# Reshaping an antibody against a DUF4440 protein

A tyrosine on one helix of the target, a DUF4440 domain-containing protein from Actinomycetes, offered the starting antibody a broad aromatic surface in an otherwise rather acidic site. All structures and binding effects here were computed, not measured.

Target: MFEEIQEKYREAFNSGDVDALLDNYAQHGLTVVEPGVALSRSDDLREAMVTYFAEAKPRTDYEFVHTYVAGDVALVVTEWSLEEQGPDGGRETQRGRATDVLVREQDGKWRFAVDNRFGSR

Starting antibody Fv: VH: QVQLVQSGAEVKKPGASVKVSCKASGYAFLIHPMHWVRQAPGQGLEWMGYISMLLNKTNYHQNFKDRVTMTRDTSISTAYMELSRLRSDDTAVYYCARGQGYFRAVGPLLPWGQGTTVTVSS VL: DIVMSQSPSSLSASVGDRVTITCKSSQSIYYSETKRYYLAWYQQKPGKSPKLLIYWAKKRASGVPDRFSGSGSGTDFTLTISSLQPEDFATYYCQQYDGIGTFGQGTKLEIK

The predicted pose of the binder on its target:
Amino acid sequence: MFEEIQEKYREAFNSGDVDALLDNYAQHGLTVVEPGVALSRSDDLREAMVTYFAEAKPRTDYEFVHTYVAGDVALVVTEWSLEEQGPDGGRETQRGRATDVLVREQDGKWRFAVDNRFGSR
Amino acid sequence: QVQLVQSGAEVKKPGASVKVSCKASGYAFLIHPMHWVRQAPGQGLEWMGYISMLLNKTNYHQNFKDRVTMTRDTSISTAYMELSRLRSDDTAVYYCARGQGYFRAVGPLLPWGQGTTVTVSS
Amino acid sequence: DIVMSQSPSSLSASVGDRVTITCKSSQSIYYSETKRYYLAWYQQKPGKSPKLLIYWAKKRASGVPDRFSGSGSGTDFTLTISSLQPEDFATYYCQQYDGIGTFGQGTKLEIK
């Protein structure tokens, strides 16, 4: 059910295609950048994402853990990995568990309402 | 290549304010937070707070929150720390230091600015 | 706030000695999702800015000699210098960087 949206996200992320990545978010969708701190879409966020992809050259992957669906709202739990340029110039890998909220929009497609890679932290 | 260059030394009287600048180069200013850390003569490192460049939001240590203001100007890649109502025990070297986390306050501090000596004396 | 306690406050040693410096956090700084301890060690020489030595408790930063090593688990962390060199006489700080940055009070390493 959510493989399509997760694969779209992964492909956009790994190609550095910020506009394709942002298309995965619902209207007013949020991305959590630290525990307790979230951003909505803005020109500044878009510019920061473009710069981040250019500098860190990140790559991400995921595995589904749990999926809970209540009508047009879903909670999707994944385990993710992220590889990016680290402090010493080499590649560093982080792992975590995401708790994402998705909504089904008027076009019938699921999109991220809350993209939370920090889980319950 | 990645550098933080701070403004020069300041001599102030008690009750005045000081504003220290930290100009960043060689990296994407917007996607890393900036921390401020001070060190009084013969003393350890004291964390003052950070500013998130993207959010333009601050988190101050409770010891400074009534007197410190951290700001930034993204057009010139410069962060600022202003400390008001100065006292003689605010005499210290003030450092800016970049948080290594992309967008995140979480991460080790690298690089550090060269430090700005602020002397508060009557 | 997490409190970081360093021990000892000062230490005298000779070139070639093995030295250890400890740092204790008031609560766990381990994250099971990332499997990392968010702890760093810095070296500071007089009149200079601090220099990052170790992050994630045990990862050496670029250009740091392999005589420096970090270890620890739970709340107890150690910086070890396996064979002290003349340039290693400095003050050392631990830091937790889980949100608010908190430094230990420092350990001054002096020549005996």
């Amino acid at each position: 059910m959510f493989e399509e949206i997760q694969e779209k996200y992964r492909e956009a992320f790994n190609s550095g295609d910020v506009d394709a990545l942002l298309d995965n978010y619902a209207q007013h969708g949020l991305t959590v950048v630290e525990p307790g701190v979230a951003l909505s879409r803005s020109d500044d966020l878009r510019e920061a994402m473009v710069t981040y992809f250019a500098e860190a050259k990140p790559r991400t992957d995921y595995e589904f853990v749990h999926t809970y669906v209540a009508g047009d709202v879903a909670l999707v739990v994944t385990e993710w990995s992220l590889e990016e340029q680290g402090p010493d110039g080499g590649r560093e890998t982080q792992r975590g568990r995401a708790t994402d909220v998705l909504v089904r929009e008027q076009d019938g497609k699921w999109r991220f309402a809350v993209d939370n890679r920090f889980g319950s932290r | 290549q990645v550098q933080l260059v701070q403004s020069g030394a300041e001599v102030k009287k008690p009750g005045a304010s000081v504003k220290v600048s930290c100009k960043a180069s060689g990296y994407a200013f917007l996607i890393h937070p900036m921390h401020w850390v001070r060190q009084a003569p013969g003393q350890g490192l004291e964390w003052m707070g950070y500013i998130s460049m993207l959010l333009n939001k601050t988190n101050y240590h409770q010891n400074f929150k009534d007197r410190v203001t951290m700001t930034r100007d993204t057009s010139i890649s410069t962060a600022y720390m202003e400390l008001s109502r100065l006292r003689s025990d605010d005499t210290a070297v003030y450092y800016c230091a970049r948080g290594q986390g992309y967008f995140r306050a979480v991460g080790p501090l690298l690089p550090w600015g060269q430090g700005t000596t602020v002397t508060v004396s009557s | 706030d997490i409190v970081m306690s360093q021990s000892p406050s000062s230490l005298s040693a000779s070139v070639g000695d093995r030295v250890t410096i400890t740092c204790k956090s008031s609560q766990s700084i381990y994250y099971s999702e990332t499997k990392r301890y968010y702890l760093a060690w810095y070296q500071q020489k007089p009149g200079k800015s601090p220099k990052l030595l170790i992050y994630w408790a045990k990862k050496r930063a670029s250009g740091v000699p392999d005589r420096f090593s970090g270890s620890g688990s739970g709340t107890d962390f150690t910086l070890t210098i396996s064979s002290l060199q003349p340039e290693d006489f400095a003050t050392y700080y631990c830091q937790q960087y889980d949100g608010i940055g908190t430094f230990g009070q420092g350990t001054k390493l002096e020549i005996k």

HC and LC mark the antibody's heavy and light chains, each numbered sequentially; residues without a chain label belong to the target. Each design was built on the template, the best design so far, and its replacements were kept only if predicted binding improved.

## 1. HC 102 and LC 36

HC Y to F at position 102 and LC R to K at position 36 were predicted to improve binding, and both entered the template. Without its hydroxyl, the ring lost a hydrogen bond to the Q85 backbone. In a shifted pose it kept Y52 and reached V33, L45, A48 and M49, nonpolar neighbours that plausibly suited phenylalanine. LC 36 remained peripheral.

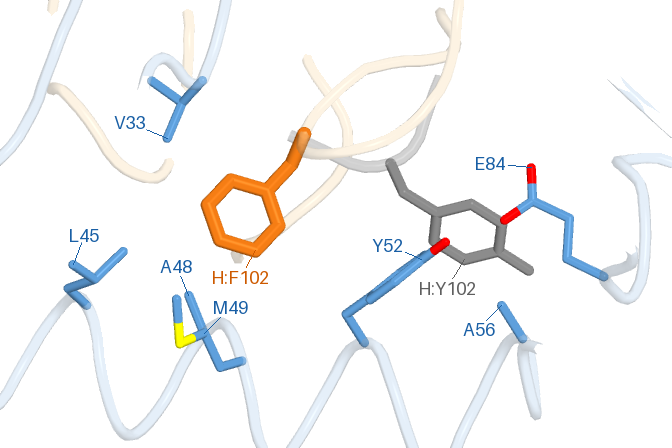
HC Y (gray) to F (orange) at position 102, with target residues including M49, Y52 and E84 in blue. Each close-up shows one of several predicted models, with close polar atoms joined by dashes; a bond that most other predictions lack is treated as absent in the text.

## 2. HC 52, 98 and 103

With HC S to Y at position 52, R to T at position 98 and F to I at position 103, predicted binding was far weaker. HC F103 had rested against M49, Y52 and R117, and HC R98 had hydrogen-bonded to the P87 backbone. No reliable pose emerged to explain the loss.

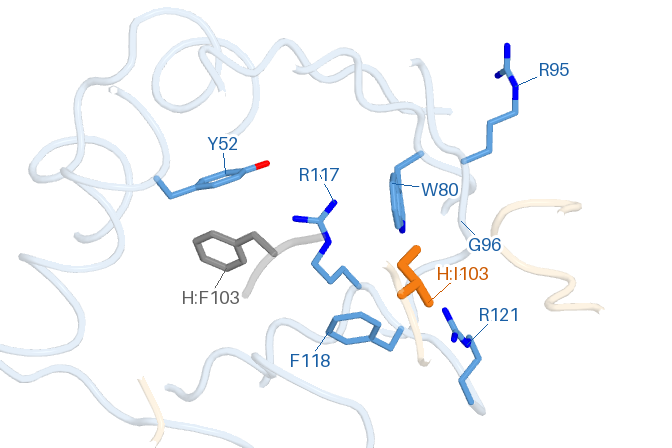
HC F to I at position 103, overlaid on the earlier pose near Y52 and R117.

## 3. HC 33, LC 33 and LC 59

HC P to Y at position 33, LC E to N at position 33 and LC K to R at position 59 strengthened predicted binding and were carried forward. The pose shifted, and the tyrosine hydrogen-bonded to E34 where proline had made no lasting contact. LC 59 left E92 for a salt bridge with D88, while LC N33 removed a negative charge. Each may have suited this acidic target.

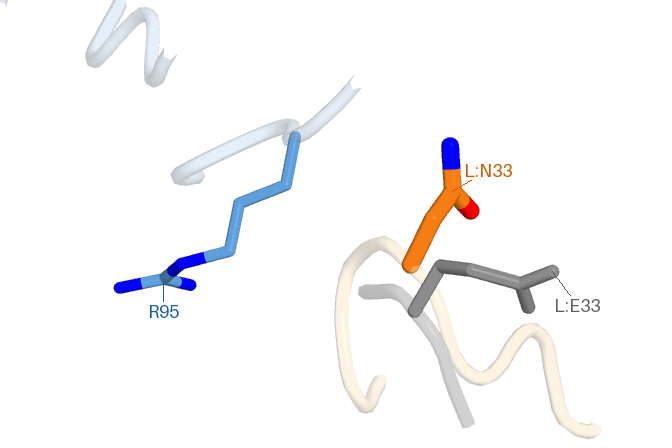
LC E to N at position 33 near R95, with the old binder overlaid on the new pose.

## 4. HC 31, 105 and 108

HC I to N at position 31, A to S at position 105 and P to F at position 108 were predicted to impair binding severely. Asparagine hydrogen-bonded to the A48 backbone but gave up isoleucine's packing against Y52 and E55. HC F108 reached P87, and the pose moved, making the cause hard to assign.

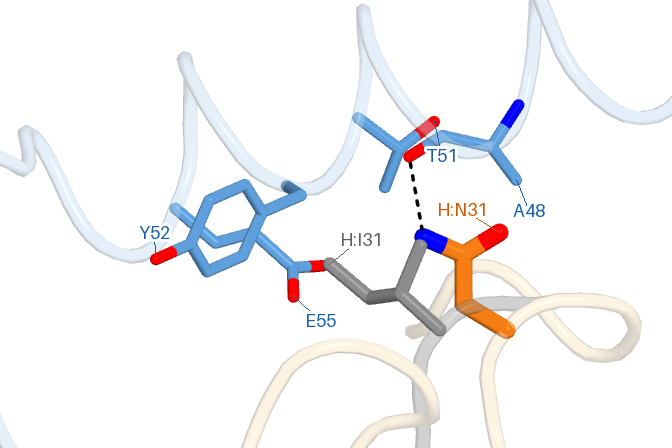
HC I to N at position 31, beside A48, Y52 and E55.

## 5. HC 28, 55 and 100

After HC A to N at position 28, L to S at position 55 and Q to V at position 100, predicted binding was stronger, making this the template. Serine exchanged leucine's packing for a hydrogen bond to E34. HC S52 also bonded to E34, and HC L54 settled against V33 and L45, perhaps using the freed space. HC N28 gained A48 but lost a backbone bond to E55, while HC V100 only grazed P87.

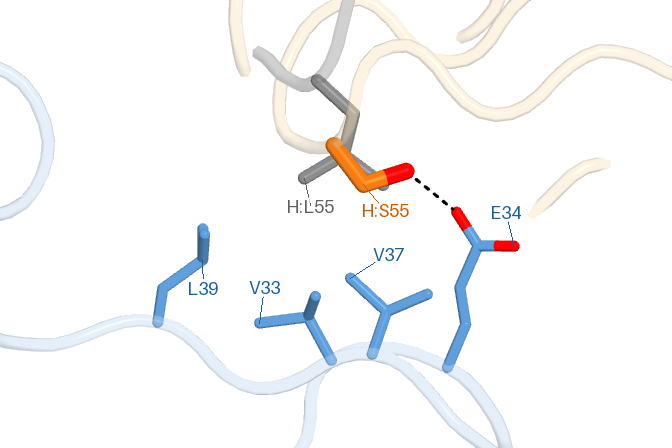
HC L to S at position 55, among V33, E34, V37 and L39.

## 6. HC 31, 57 and 106

HC I to N at position 31, K to H at position 57 and V to R at position 106 weakened predicted binding. Asparagine hydrogen-bonded to A48 and T51 but lost Y52, and HC 57 moved from E34 to V37. HC R106 lay near the similarly charged R121.

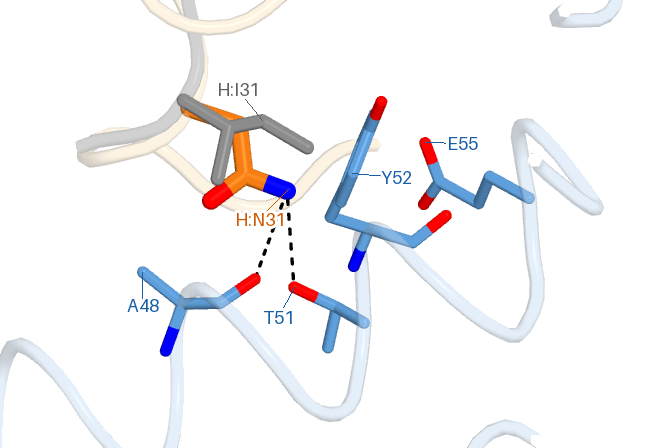
HC I to N at position 31, near A48, T51 and Y52.

## 7. HC 31, HC 106 and LC 30

Combining HC I to N at position 31, HC V to R at position 106 and LC Y to F at position 30 was predicted to impair binding. The latter two positions made no persistent target contact before or after, suggesting that HC 31's lost packing against T51 and Y52 mattered.

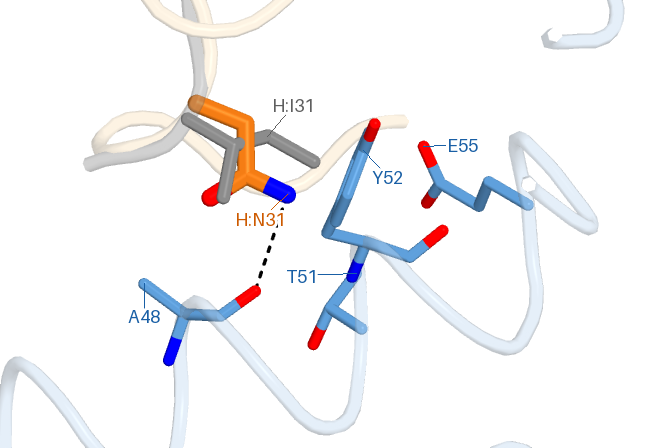
HC I to N at position 31, facing T51 and Y52.

## 8. HC 31, HC 102 and LC 56

HC I to T at position 31, HC F to Y at position 102 and LC W to H at position 56 gave weaker predicted binding. Threonine missed Y52, and the restored tyrosine hydrogen-bonded to E55 but lost E84. Tryptophan had covered G90, R91 and E92, whereas histidine merely brushed E92. Reduced packing was a plausible cause.

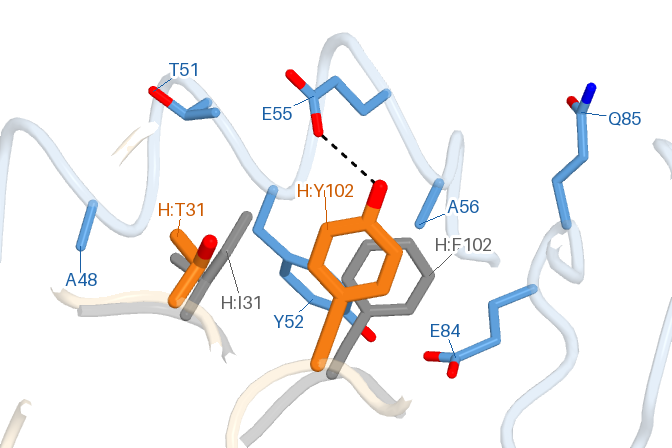
HC F to Y at position 102 and I to T at position 31, around Y52 and E55.

## 9. HC 28, HC 54 and LC 34

With HC N to V at position 28, HC L to I at position 54 and LC T to Y at position 34, predicted binding fell sharply. Valine lost A48, and tyrosine left E92 while hydrogen-bonding to Q94. Isoleucine lost V33, and the bonds from HC S52 and HC S55 to E34 disappeared. Branching closer to the backbone may have disturbed that loop.

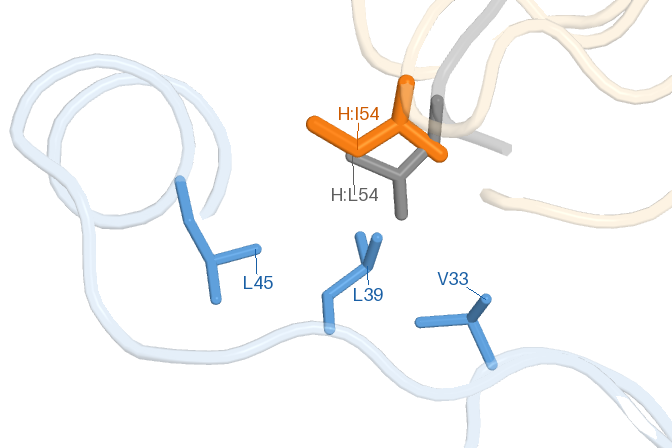
HC L to I at position 54, beside V33, L39 and L45.

## 10. HC 31, HC 57 and LC 34

HC I to N at position 31, HC K to E at position 57 and LC T to S at position 34 left predicted binding essentially unchanged, so the template stayed. Asparagine lost T51 and Y52, serine lost Q94, and glutamate touched V37 but placed negative charge beside E34. These contacts did not explain the tolerance.

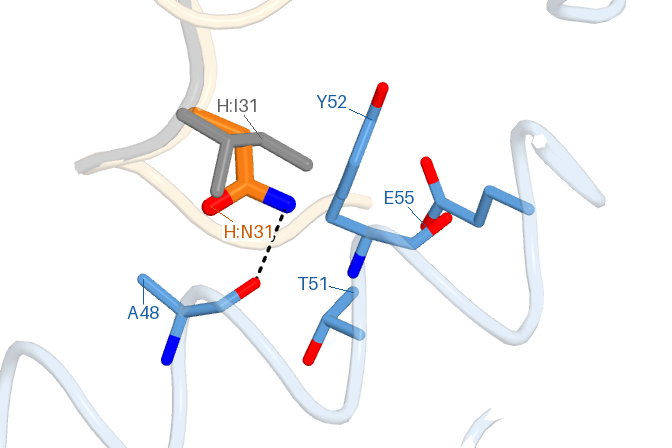
HC I to N at position 31, alongside A48 and Y52.

## 11. HC 31 and 57

Pairing HC I to N at position 31 with HC K to Y at position 57 made predicted binding weaker. Asparagine retained only A48. Tyrosine lay against E34 and V37, but lacked lysine's positive charge.

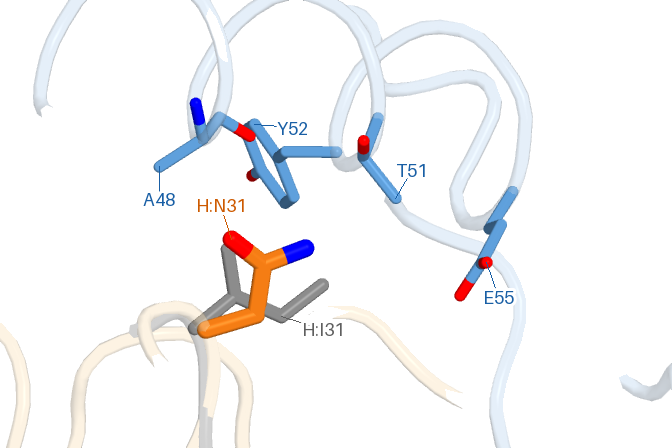
HC I to N at position 31, with A48 and T51.

## 12. HC 102, LC 33 and LC 60

HC F to R at position 102, LC N to S at position 33 and LC R to Y at position 60 were predicted to impair binding. HC R102 formed a salt bridge with E84 and a hydrogen bond to the Q85 backbone, which perhaps could not replace an aromatic ring beside Y52. LC S33 bonded to the R95 backbone without asparagine's packing, and LC 60 stayed marginal.

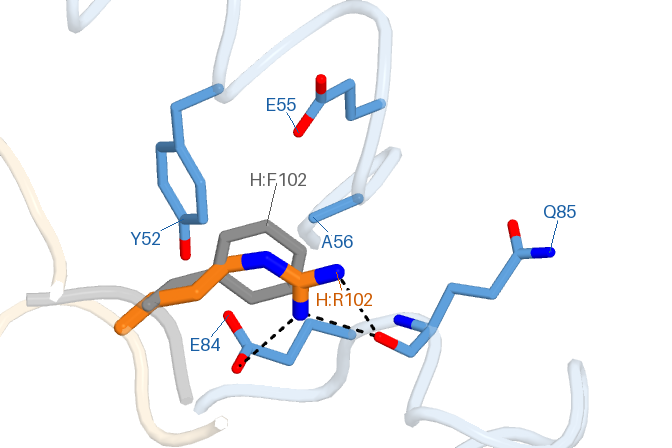
HC F to R at position 102, near Y52, E84 and Q85.

## 13. HC 31 and 57

HC I to N at position 31 and K to H at position 57 greatly weakened predicted binding. These positions again lost Y52 and E34, respectively. Design 6 differed only by HC R106 and suffered less, so that arginine apparently helped in this background despite its proximity to R121.

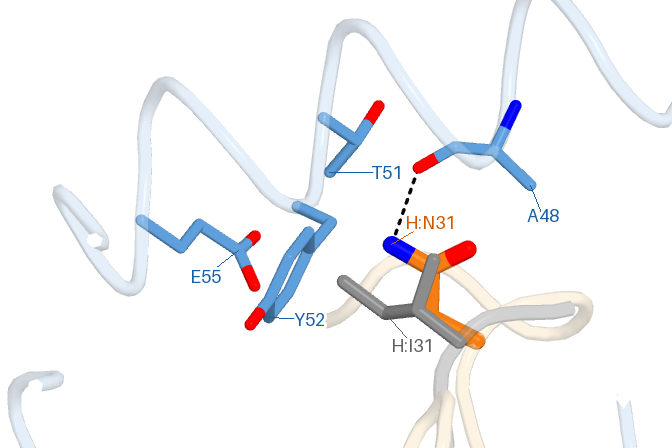
HC I to N at position 31, opposite A48, T51 and Y52.

## 14. HC 28, HC 52 and LC 55

After HC N to H at position 28, HC S to N at position 52 and LC Y to W at position 55, predicted binding was much weaker. In the template, HC N28 had touched A48 and T51, HC S52 had hydrogen-bonded to E34, and LC Y55 to D88. Every replacement was bulkier, but without a dependable pose, crowding remained a guess.

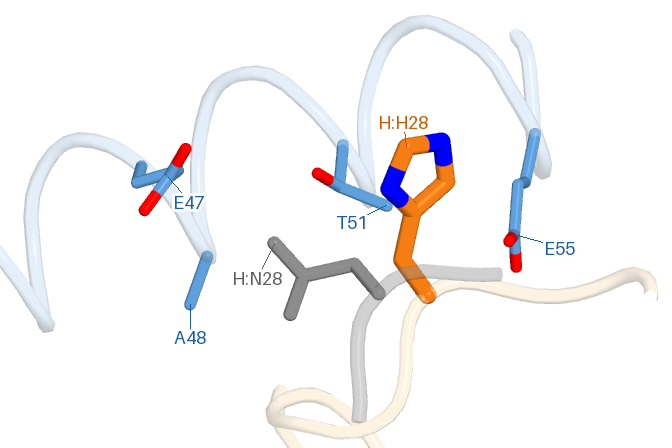
HC N to H at position 28, with A48 and T51.

## 15. LC 34 and 38

LC T to S at position 34 and Y to L at position 38 were predicted to impair binding substantially. Leucine lost tyrosine's hydrogen bond and packing with E92, and serine also withdrew from E92. The same serine was tolerated in design 10, pointing tentatively to LC 38.

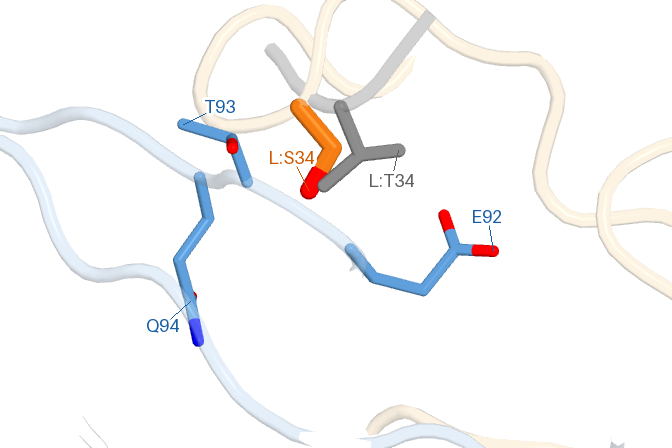
LC T to S at position 34, beside E92, T93 and Q94.

## 16. HC 30, HC 31 and LC 33

HC L to R at position 30, HC I to L at position 31 and LC N to R at position 33 produced far weaker predicted binding. HC R30 traded packing for a salt bridge with D44, and HC L31 exchanged T51 for E55. LC R33 lost the bond to the R95 backbone and approached R121, possibly adding repulsion.

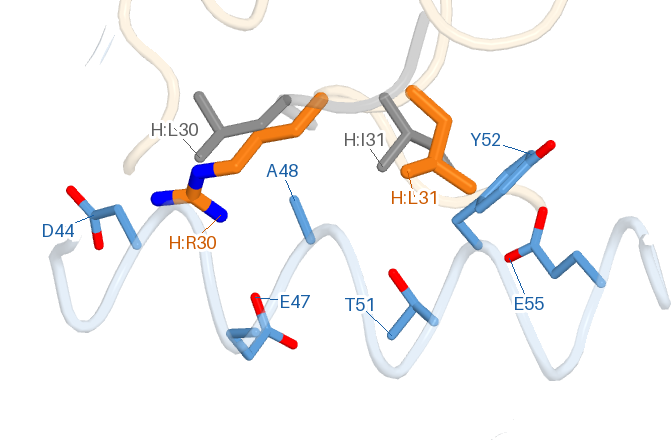
HC I to L at position 31 and L to R at position 30, near D44, A48 and Y52.

## What the predictions favored

Design 5 was best overall, with a confidently modelled interface and far stronger predicted binding than the start.

Its sequence: VH: QVQLVQSGAEVKKPGASVKVSCKASGYNFLIHYMHWVRQAPGQGLEWMGYISMLSNKTNYHQNFKDRVTMTRDTSISTAYMELSRLRSDDTAVYYCARGVGFFRAVGPLLPWGQGTTVTVSS VL: DIVMSQSPSSLSASVGDRVTITCKSSQSIYYSNTKKYYLAWYQQKPGKSPKLLIYWAKRRASGVPDRFSGSGSGTDFTLTISSLQPEDFATYYCQQYDGIGTFGQGTKLEIK

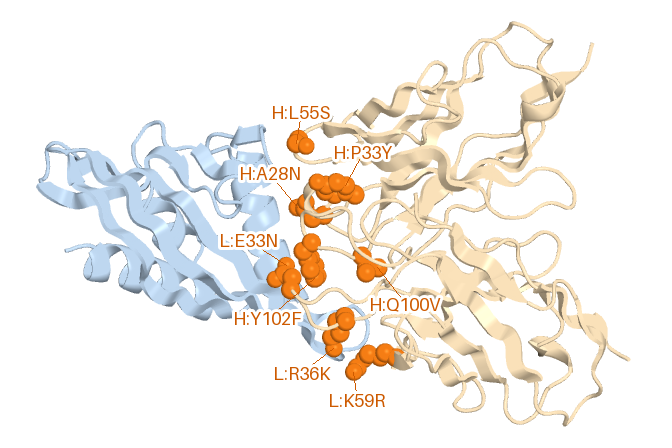
The final complex, with the target pale blue, the binder pale orange and changed side chains as orange spheres.

Against the helix bearing A48 and Y52, the predictions favored nonpolar side chains: HC L30, HC I31, HC F102 and HC F103. E34 suited hydroxyl donors from HC Y33, HC S52 and HC S55, with HC L54 covering the adjacent hydrophobic patch. From D88 to E92, the favored partners were aromatic LC Y38, LC Y55 and LC W56, plus salt bridges from LC R59 and HC R104. Neutral LC N33 suited the R95 backbone.

Because replacements came in groups, individual preferences remained inferences. The predictions generally discouraged polar residues at HC 31, extra bulk at HC 52, smaller side chains at LC 38 and LC 56, and trading established packing on the helix for a new hydrogen bond or salt bridge.